Side chains at the interface of a minibinder and a winged helix-turn-helix protein

The surface we are looking at today was built around a helix of the target, where polar amide side chains lay among hydrophobic ones, and it spread into the neighbouring loops. The target was a winged helix-turn-helix domain-containing protein from Paraburkholderia, and a 90-residue minibinder covered this patch with its first and third helices. None of the binders described here was made or assayed, and their structures and binding effects alike are predictions.

The target sequence: MRATRTQLAGYDSMTGAKRCTQKQMILNLFYSPHMTLTRQEIADRTNLRLSSVCGRVRELIDGEALKVRGTQKCAATGVHNETLGLPAEVAA

The starting binder: MSELQKLQMEMYEALMEDPPNADFEKVAESVKEAYEKIKKIIKDPKELKEFLKTRKLADIIGAKMIFPGDEEAIRLTIERIKKVMSILAQ

In silico complex, binder last:
Amino acid sequence: MRATRTQLAGYDSMTGAKRCTQKQMILNLFYSPHMTLTRQEIADRTNLRLSSVCGRVRELIDGEALKVRGTQKCAATGVHNETLGLPAEVAA
Amino acid sequence: MSELQKLQMEMYEALMEDPPNADFEKVAESVKEAYEKIKKIIKDPKELKEFLKTRKLADIIGAKMIFPGDEEAIRLTIERIKKVMSILAQ
Repeated sequence: MRATRTQLAGYDSMTGAKRCTQKQMILNLFYSPHMTLTRQEIADRTNLRLSSVCGRVRELIDGEALKVRGTQKCAATGVHNETLGLPAEVAA
Repeated sequence: MSELQKLQMEMYEALMEDPPNADFEKVAESVKEAYEKIKKIIKDPKELKEFLKTRKLADIIGAKMIFPGDEEAIRLTIERIKKVMSILAQ
């Protein structure tokens, strides 16, 4: 079939197709409407580099596919990390 | 990547197949195959119901990402997602 699941050649570059796949990998982590994850937790679960996760998460937030739900203090560093989740309408 | 994540990706890829041309029955069958394996992982019926609801929304978001600016492809894919998820929920 010429038009595959990654038939992005007609719409996006090969680089764009890879980014779309990574975005979907991240979205698939949220299989409950109340789930939240930090960027590091996303990286750990997807096996993506943290730098890739940061870029994809920014794109997802800008596109309103993910939202910052709160913050979580890292016990090891004391740094507050944003927690991310699906948009609130999923929960409603 | 966990087995659940791999199966969710299989569902997503099947749902995004060639919106104007792909055979609905073959797409639905592929999604069902992945879902049957997911049911062996998420065994609680309440969790499965929530999983399907959440997956439906997340895959609708995915359709808008993969077909940016192609309103017809997006519309066809969203309709497909709704139909397939309804079948799975039966």

In the binder's first helix, Leu4 lay against target Tyr31, while Gln5, Gln8, Met9 and Tyr12 ran along the target helix between Thr21 and Leu29. In its third helix, Glu50, Phe51 and Thr54 met the target loop from Tyr31 to Pro33. Farther along, binder Arg55 and Asp59 hydrogen-bonded to target Asn28 and Gln24, respectively. Each step applied its edits to the best design so far, which I will call the template, and was judged against it.

Step 1. Together, L4I and F67V were predicted to be strongly deleterious. Binder Leu4 had rested on target Tyr31, whereas Phe67, in a binder loop, had no lasting contact. The variant could not be placed reliably on the target. Isoleucine branches close to the backbone and may have fitted poorly against the tyrosine ring, but losing the phenylalanine could also have disturbed the binder itself.

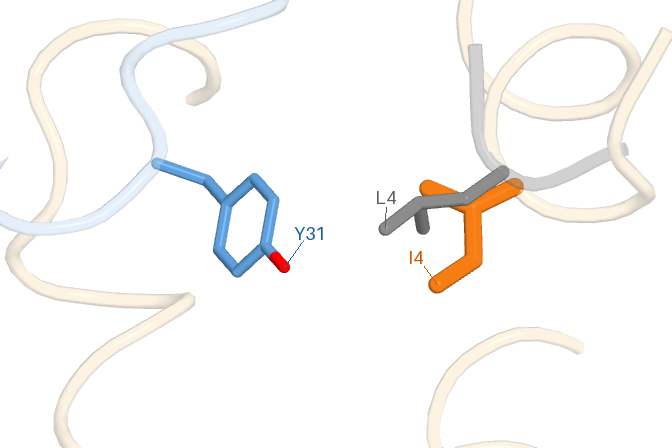
L4I near target Tyr31, with the variant laid onto the template's pose; the old side chain is gray, the new one orange and the target's residues blue. Each close-up shows one of several predicted models, with close polar atoms joined by dashes; a bond that most other predictions lack is treated as absent in the text.

Step 2. The pair Q5Y and E13Q was predicted to be deleterious. Binder Tyr5 kept the glutamine's packing on target Asn28 and Leu29 and added a hydrogen bond to the Met25 backbone, while binder Gln13 reached target Lys18. But the pose shifted, and binder Gln8 and Met9 lost their packing on target Asn28 and Gln24, respectively. The new contacts may have come at the expense of more useful ones.

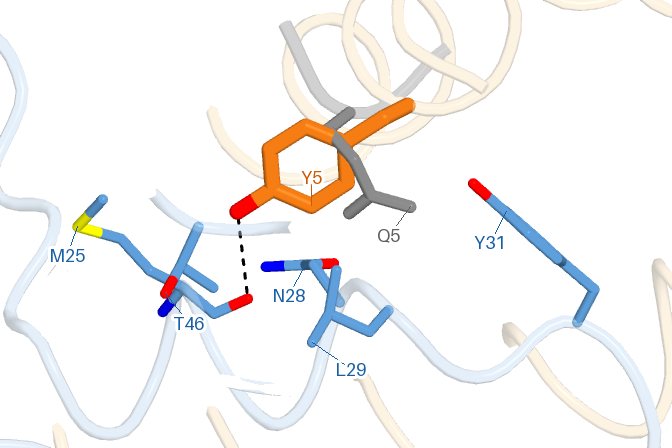
Q5Y with target Met25, Asn28, Leu29, Tyr31 and Thr46.

Step 3. With Q5L and R55Q, the predicted effect was strongly beneficial. Binder position 5 traded target Asn28 and Leu29 for Met25 and Thr46, whose nonpolar groups suit a leucine. Binder Gln55 kept the hydrogen bond to target Asn28 without the arginine's packing. The binder also moved, and its Ala58 backbone gained a hydrogen bond to target Gln24. Either edit might have allowed this new seating, and both went into the template.

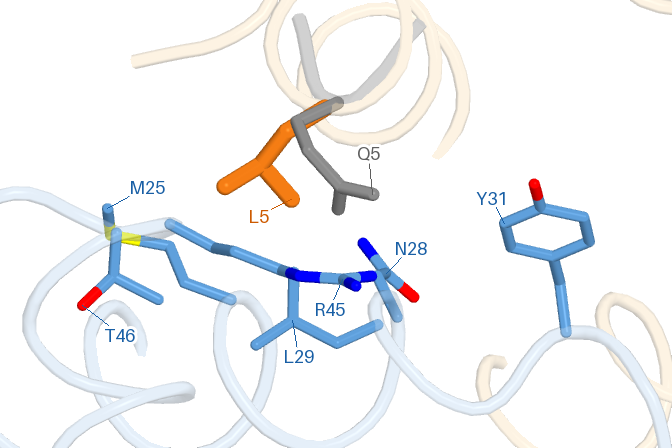
Q5L among target Met25, Asn28, Leu29 and Thr46.

Step 4. L5K and Q8H came next, and were predicted to be highly deleterious. In the template, binder Leu5 lay on target Met25 and Thr46, and binder Gln8 hydrogen-bonded to the backbone of target Asn28. No trustworthy pose emerged for the variant. A charge on a hydrophobic patch and a ring in place of a flexible amide were both plausible causes.

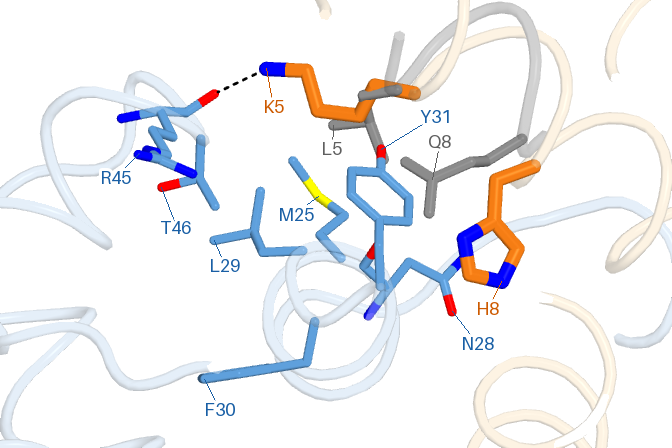
L5K and Q8H near target Met25, Asn28 and Thr46.

Step 5. For L5F with M9R, the prediction was again strongly deleterious, and the binder's placement was uncertain. Binder Leu5 and Met9 had shared target Met25, with the methionine also touching target Gln24. Perhaps this region could not accommodate a rigid aromatic ring, a long charged side chain, or the two together.

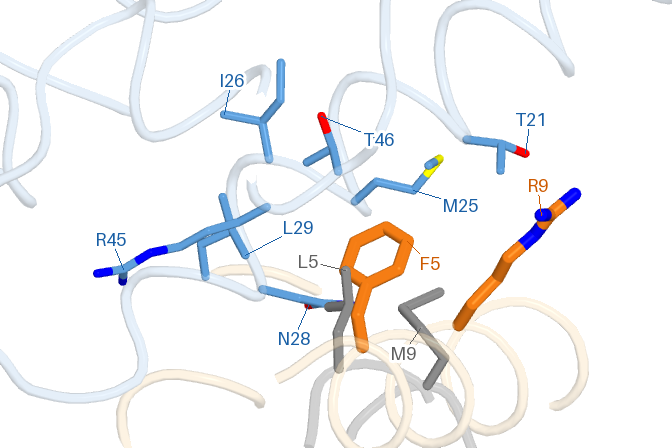
L5F and M9R beside target Thr21, Met25, Asn28 and Thr46.

Step 6. In the third helix, E50M and T54D were predicted to be markedly deleterious. Binder Met50 lay against target Pro33 as the glutamate had. Binder Asp54 still touched target Tyr31, but lacked the threonine's hydrogen bond to that residue's backbone and its packing on target Ser32. Threonine offers a hydroxyl and a methyl group where aspartate brings a charge, so I suspect position 54, although the edits were not separated.

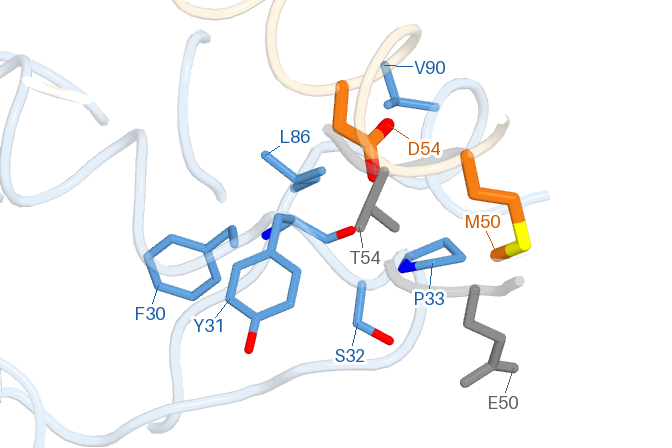
T54D and E50M at the target loop from Phe30 to Pro33.

Step 7. The combination of A58S and M65P was predicted to be severely deleterious. The backbone of binder Ala58 had bonded to target Gln24, and binder Met65 had leaned on target Lys23. The variant gave no dependable pose. Proline lacks the backbone hydrogen that a helix uses, so it may have distorted the third helix, though the serine could have contributed.

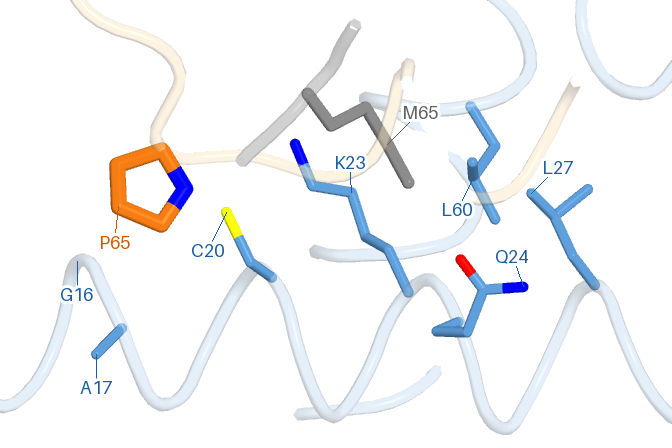
M65P, with the variant laid onto the template's pose, near target Lys23, Gln24, Leu27 and Leu60.

Step 8. E17Q and L57Y were predicted to be beneficial. Binder Leu57 had reached only target Val90. The tyrosine kept that contact, spread onto target Ala65, Leu86 and Pro87, and hydrogen-bonded to the Ala65 backbone. Nearby, binder Thr54 gained a bond to the backbone of target Phe30. Binder position 17 had no persistent contact before or after, so the broad ring on a nonpolar surface was the likelier cause. Both edits were carried forward.

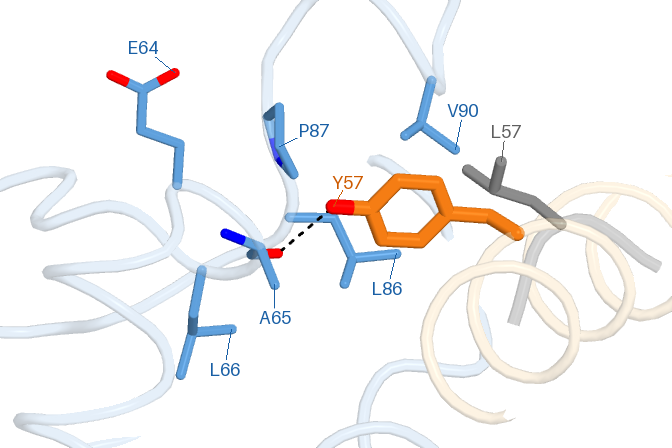
L57Y with target Ala65, Leu86, Pro87 and Val90.

Step 9. The loop edits D18E and F67M were predicted to be neutral, and the template stayed as it was. Neither binder position had held a steady contact. Afterwards, binder Glu18 only grazed target Ala3 and Thr4, and binder Met67 remained unengaged, which fitted their place outside the main interface.

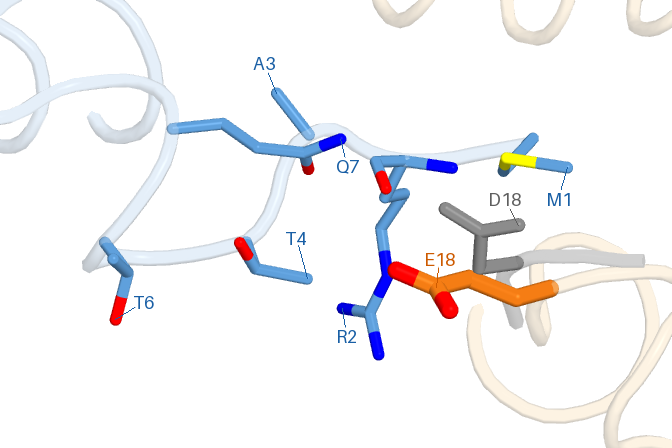
D18E near the target's amino terminus, including Ala3 and Thr4.

Step 10. When E13F was paired with Q17E, the predicted effect was neutral, and neither was kept. Binder Phe13 just brushed target Thr21, where the glutamate had made no regular contact. Binder position 17 regained its original residue and still found no partner, which supported the tyrosine as the source of the gain in step 8.

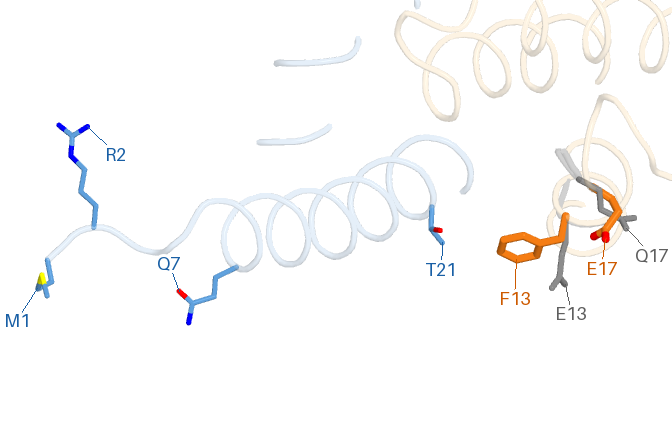
E13F and Q17E with target Met1, Arg2, Gln7 and Thr21.

Step 11. Q8N and T54Q were predicted to be deleterious. Although shorter, binder Asn8 preserved the glutamine's contacts with target Asn28. Binder Gln54 stayed against target Tyr31 and Leu86, but lost the hydrogen bonds to the target backbone at Phe30 and Tyr31, along with the packing on Ser32 and Pro33. Binder Glu50 and Lys53 lost hydrogen bonds too. As in step 6, the compact threonine seemed the better match for this loop.

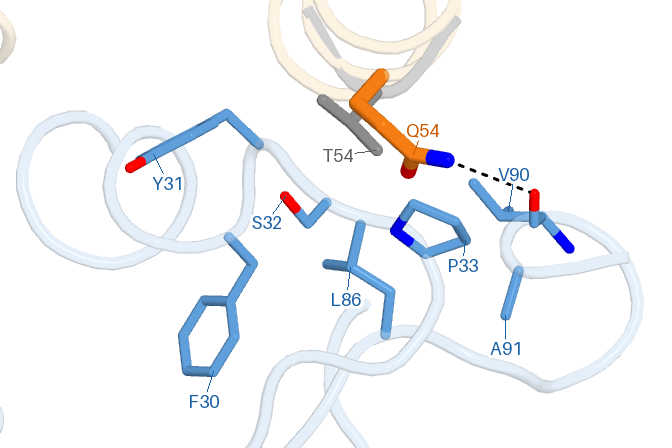
T54Q beside target Phe30, Tyr31, Ser32, Pro33 and Leu86.

Step 12. For E13K and V84I, the prediction was neutral, leaving the template unchanged. Neither binder position 13 nor position 84, in the fourth helix, engaged the target consistently before or after. That probably explained why even a charge reversal was tolerated.

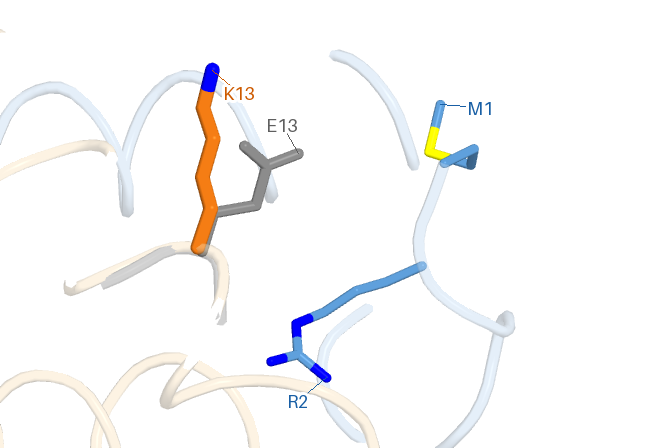
E13K with target Met1 and Arg2.

Step 13. M9L, made alongside D18M, was predicted to be strongly deleterious. Binder Leu9 touched target Gln24 and Met25 just as the methionine had, and binder Met18 had no stable partner, so the direct contacts did not explain the result. Elsewhere, binder Asp59 lost its hydrogen bond to target Gln24, and binder Thr54 its bond to target Phe30. The branched leucine may have subtly altered the fit.

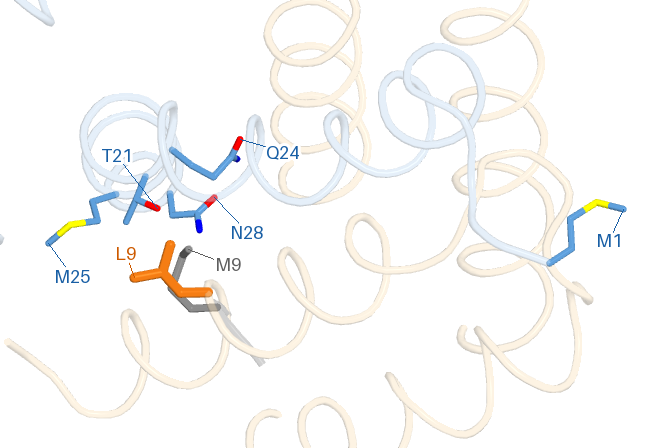
M9L among target Thr21, Gln24, Met25 and Asn28.

Step 14. Here M9L was joined by E50H, and the pair was predicted to be highly deleterious. Binder Glu50 had hydrogen-bonded to target Ser32 and rested on Pro33, but the variant's pose was too uncertain to show what replaced those contacts. M9L had now fared badly with different partners, which cast suspicion on it without clearing the histidine.

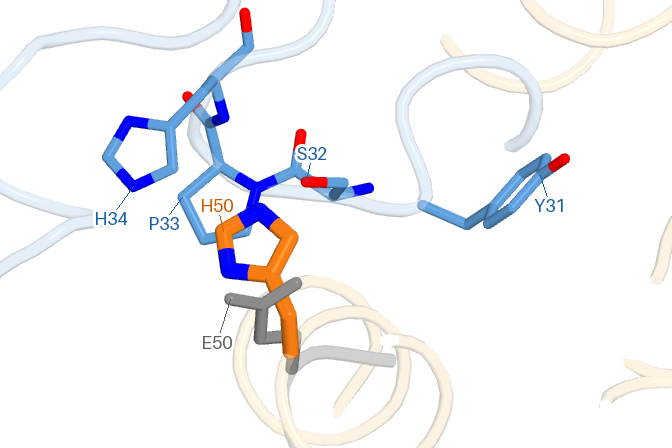
E50H, with the variant laid onto the template's pose, near target Tyr31, Ser32, Pro33 and His34.

Step 15. The edits M9Q and A58V were predicted to be deleterious. Binder Gln9 formed hydrogen bonds to target Asn28 and the Met25 backbone, but gave up the packing on target Gln24. Binder Val58 still touched target Leu27, yet lost the alanine's backbone bond to target Gln24. Polar groups must shed water to pair at an interface, so the new bonds may not have repaid these losses.

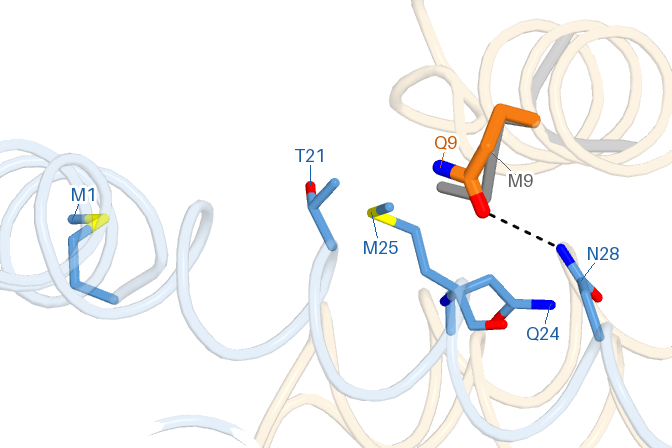
M9Q with target Thr21, Gln24, Met25 and Asn28.

Step 16. E13A with Y57F was predicted to be neutral and was not adopted. Binder Ala13, like the glutamate, had no lasting contact. Binder Phe57 covered target Ala65, Leu86, Pro87 and Val90 as the tyrosine had, but had no hydroxyl for the Ala65 backbone. This suggested that the ring mattered more than its hydrogen bond. The bond from binder Thr54 to target Phe30 also disappeared, apparently at little cost.

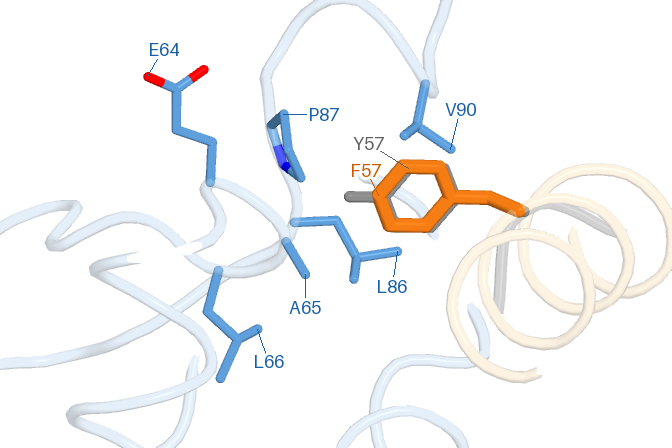
Y57F against target Ala65, Leu86, Pro87 and Val90.

Step 17. Back in the first helix, Y12H and M16L gave a neutral prediction, so the template stood. Binder His12 retained the tyrosine's packing on target Gln24 and added a hydrogen bond to it, while binder position 16 stayed unengaged. Once again, an extra hydrogen bond brought no evident gain.

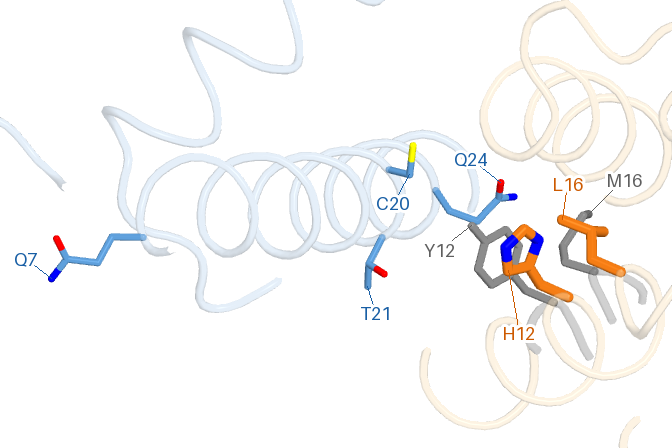
Y12H and M16L near target Gln7, Cys20, Thr21 and Gln24.

Step 18. L4I and M9I together were predicted to be strongly deleterious, and no reliable complex emerged. Binder Leu4 had contacted target Tyr31, and binder Met9 had spanned target Gln24 and Met25. Both positions remained hydrophobic, so the trouble may have been isoleucine's shape or its weaker preference for helices. L4I had also appeared in step 1, but was never tried alone.

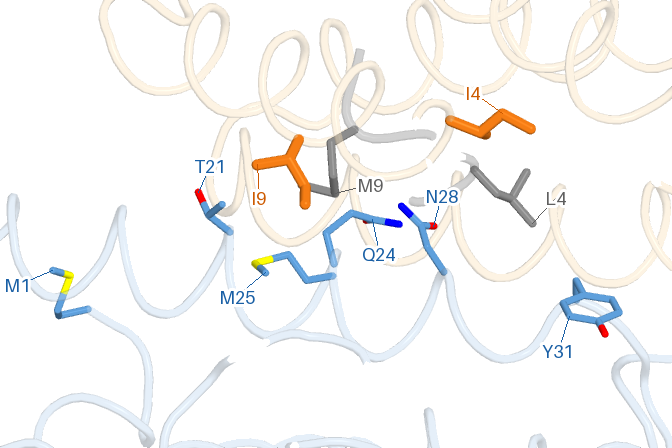
M9I and L4I with target Gln24, Met25, Asn28 and Tyr31.

The best design overall was the template from step 8, carrying Q5L, E17Q, R55Q and L57Y. It was predicted to be far better than the start, and its interface was modelled with confidence.

Its sequence: MSELLKLQMEMYEALMQDPPNADFEKVAESVKEAYEKIKKIIKDPKELKEFLKTQKYADIIGAKMIFPGDEEAIRLTIERIKKVMSILAQ

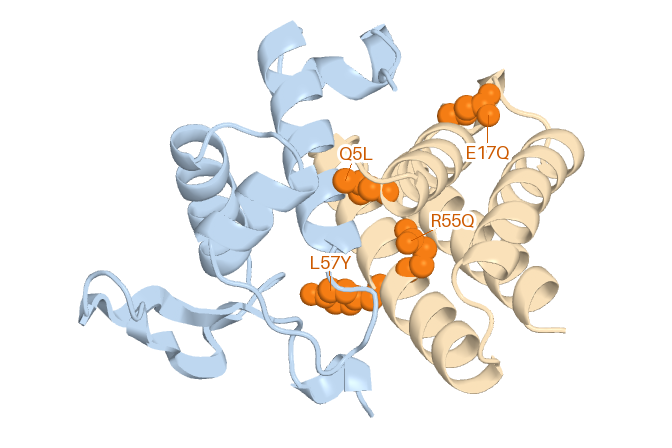
The whole final complex, with the target pale blue, the binder pale orange and the side chains that differ from the start as orange spheres.

So what did this target want from a binder? Since the edits came in pairs, the answer for any one position is an inference. On the binder's first helix, the predictions favored hydrophobic side chains of particular shapes: Leu4 against target Tyr31, Leu5 against target Met25 and Thr46, and a flexible, unbranched Met9 across target Gln24 and Met25. An amide at binder position 8 bonded to the backbone of target Asn28, and either tyrosine or histidine served at position 12.

On the third helix, they favored a small hydroxyl-bearing Thr54 at the target's Tyr31 loop, with binder Glu50 alongside, and an aromatic ring at position 57 over target Ala65, Leu86, Pro87 and Val90. Binder Gln55 supplied a hydrogen bond to target Asn28, while binder Asp59 and the Ala58 backbone did so for target Gln24. Binder positions 13 and 17 tolerated change.

The predictions went against variants with aromatic or charged residues at binder position 5, isoleucine at 4, proline at 65, or any of the replacements tried for Met9 and Thr54. Above all, they favored well-fitted packing that kept target Gln24 and the Tyr31 loop engaged, and gave no reward for new hydrogen bonds that came with a loss of that fit.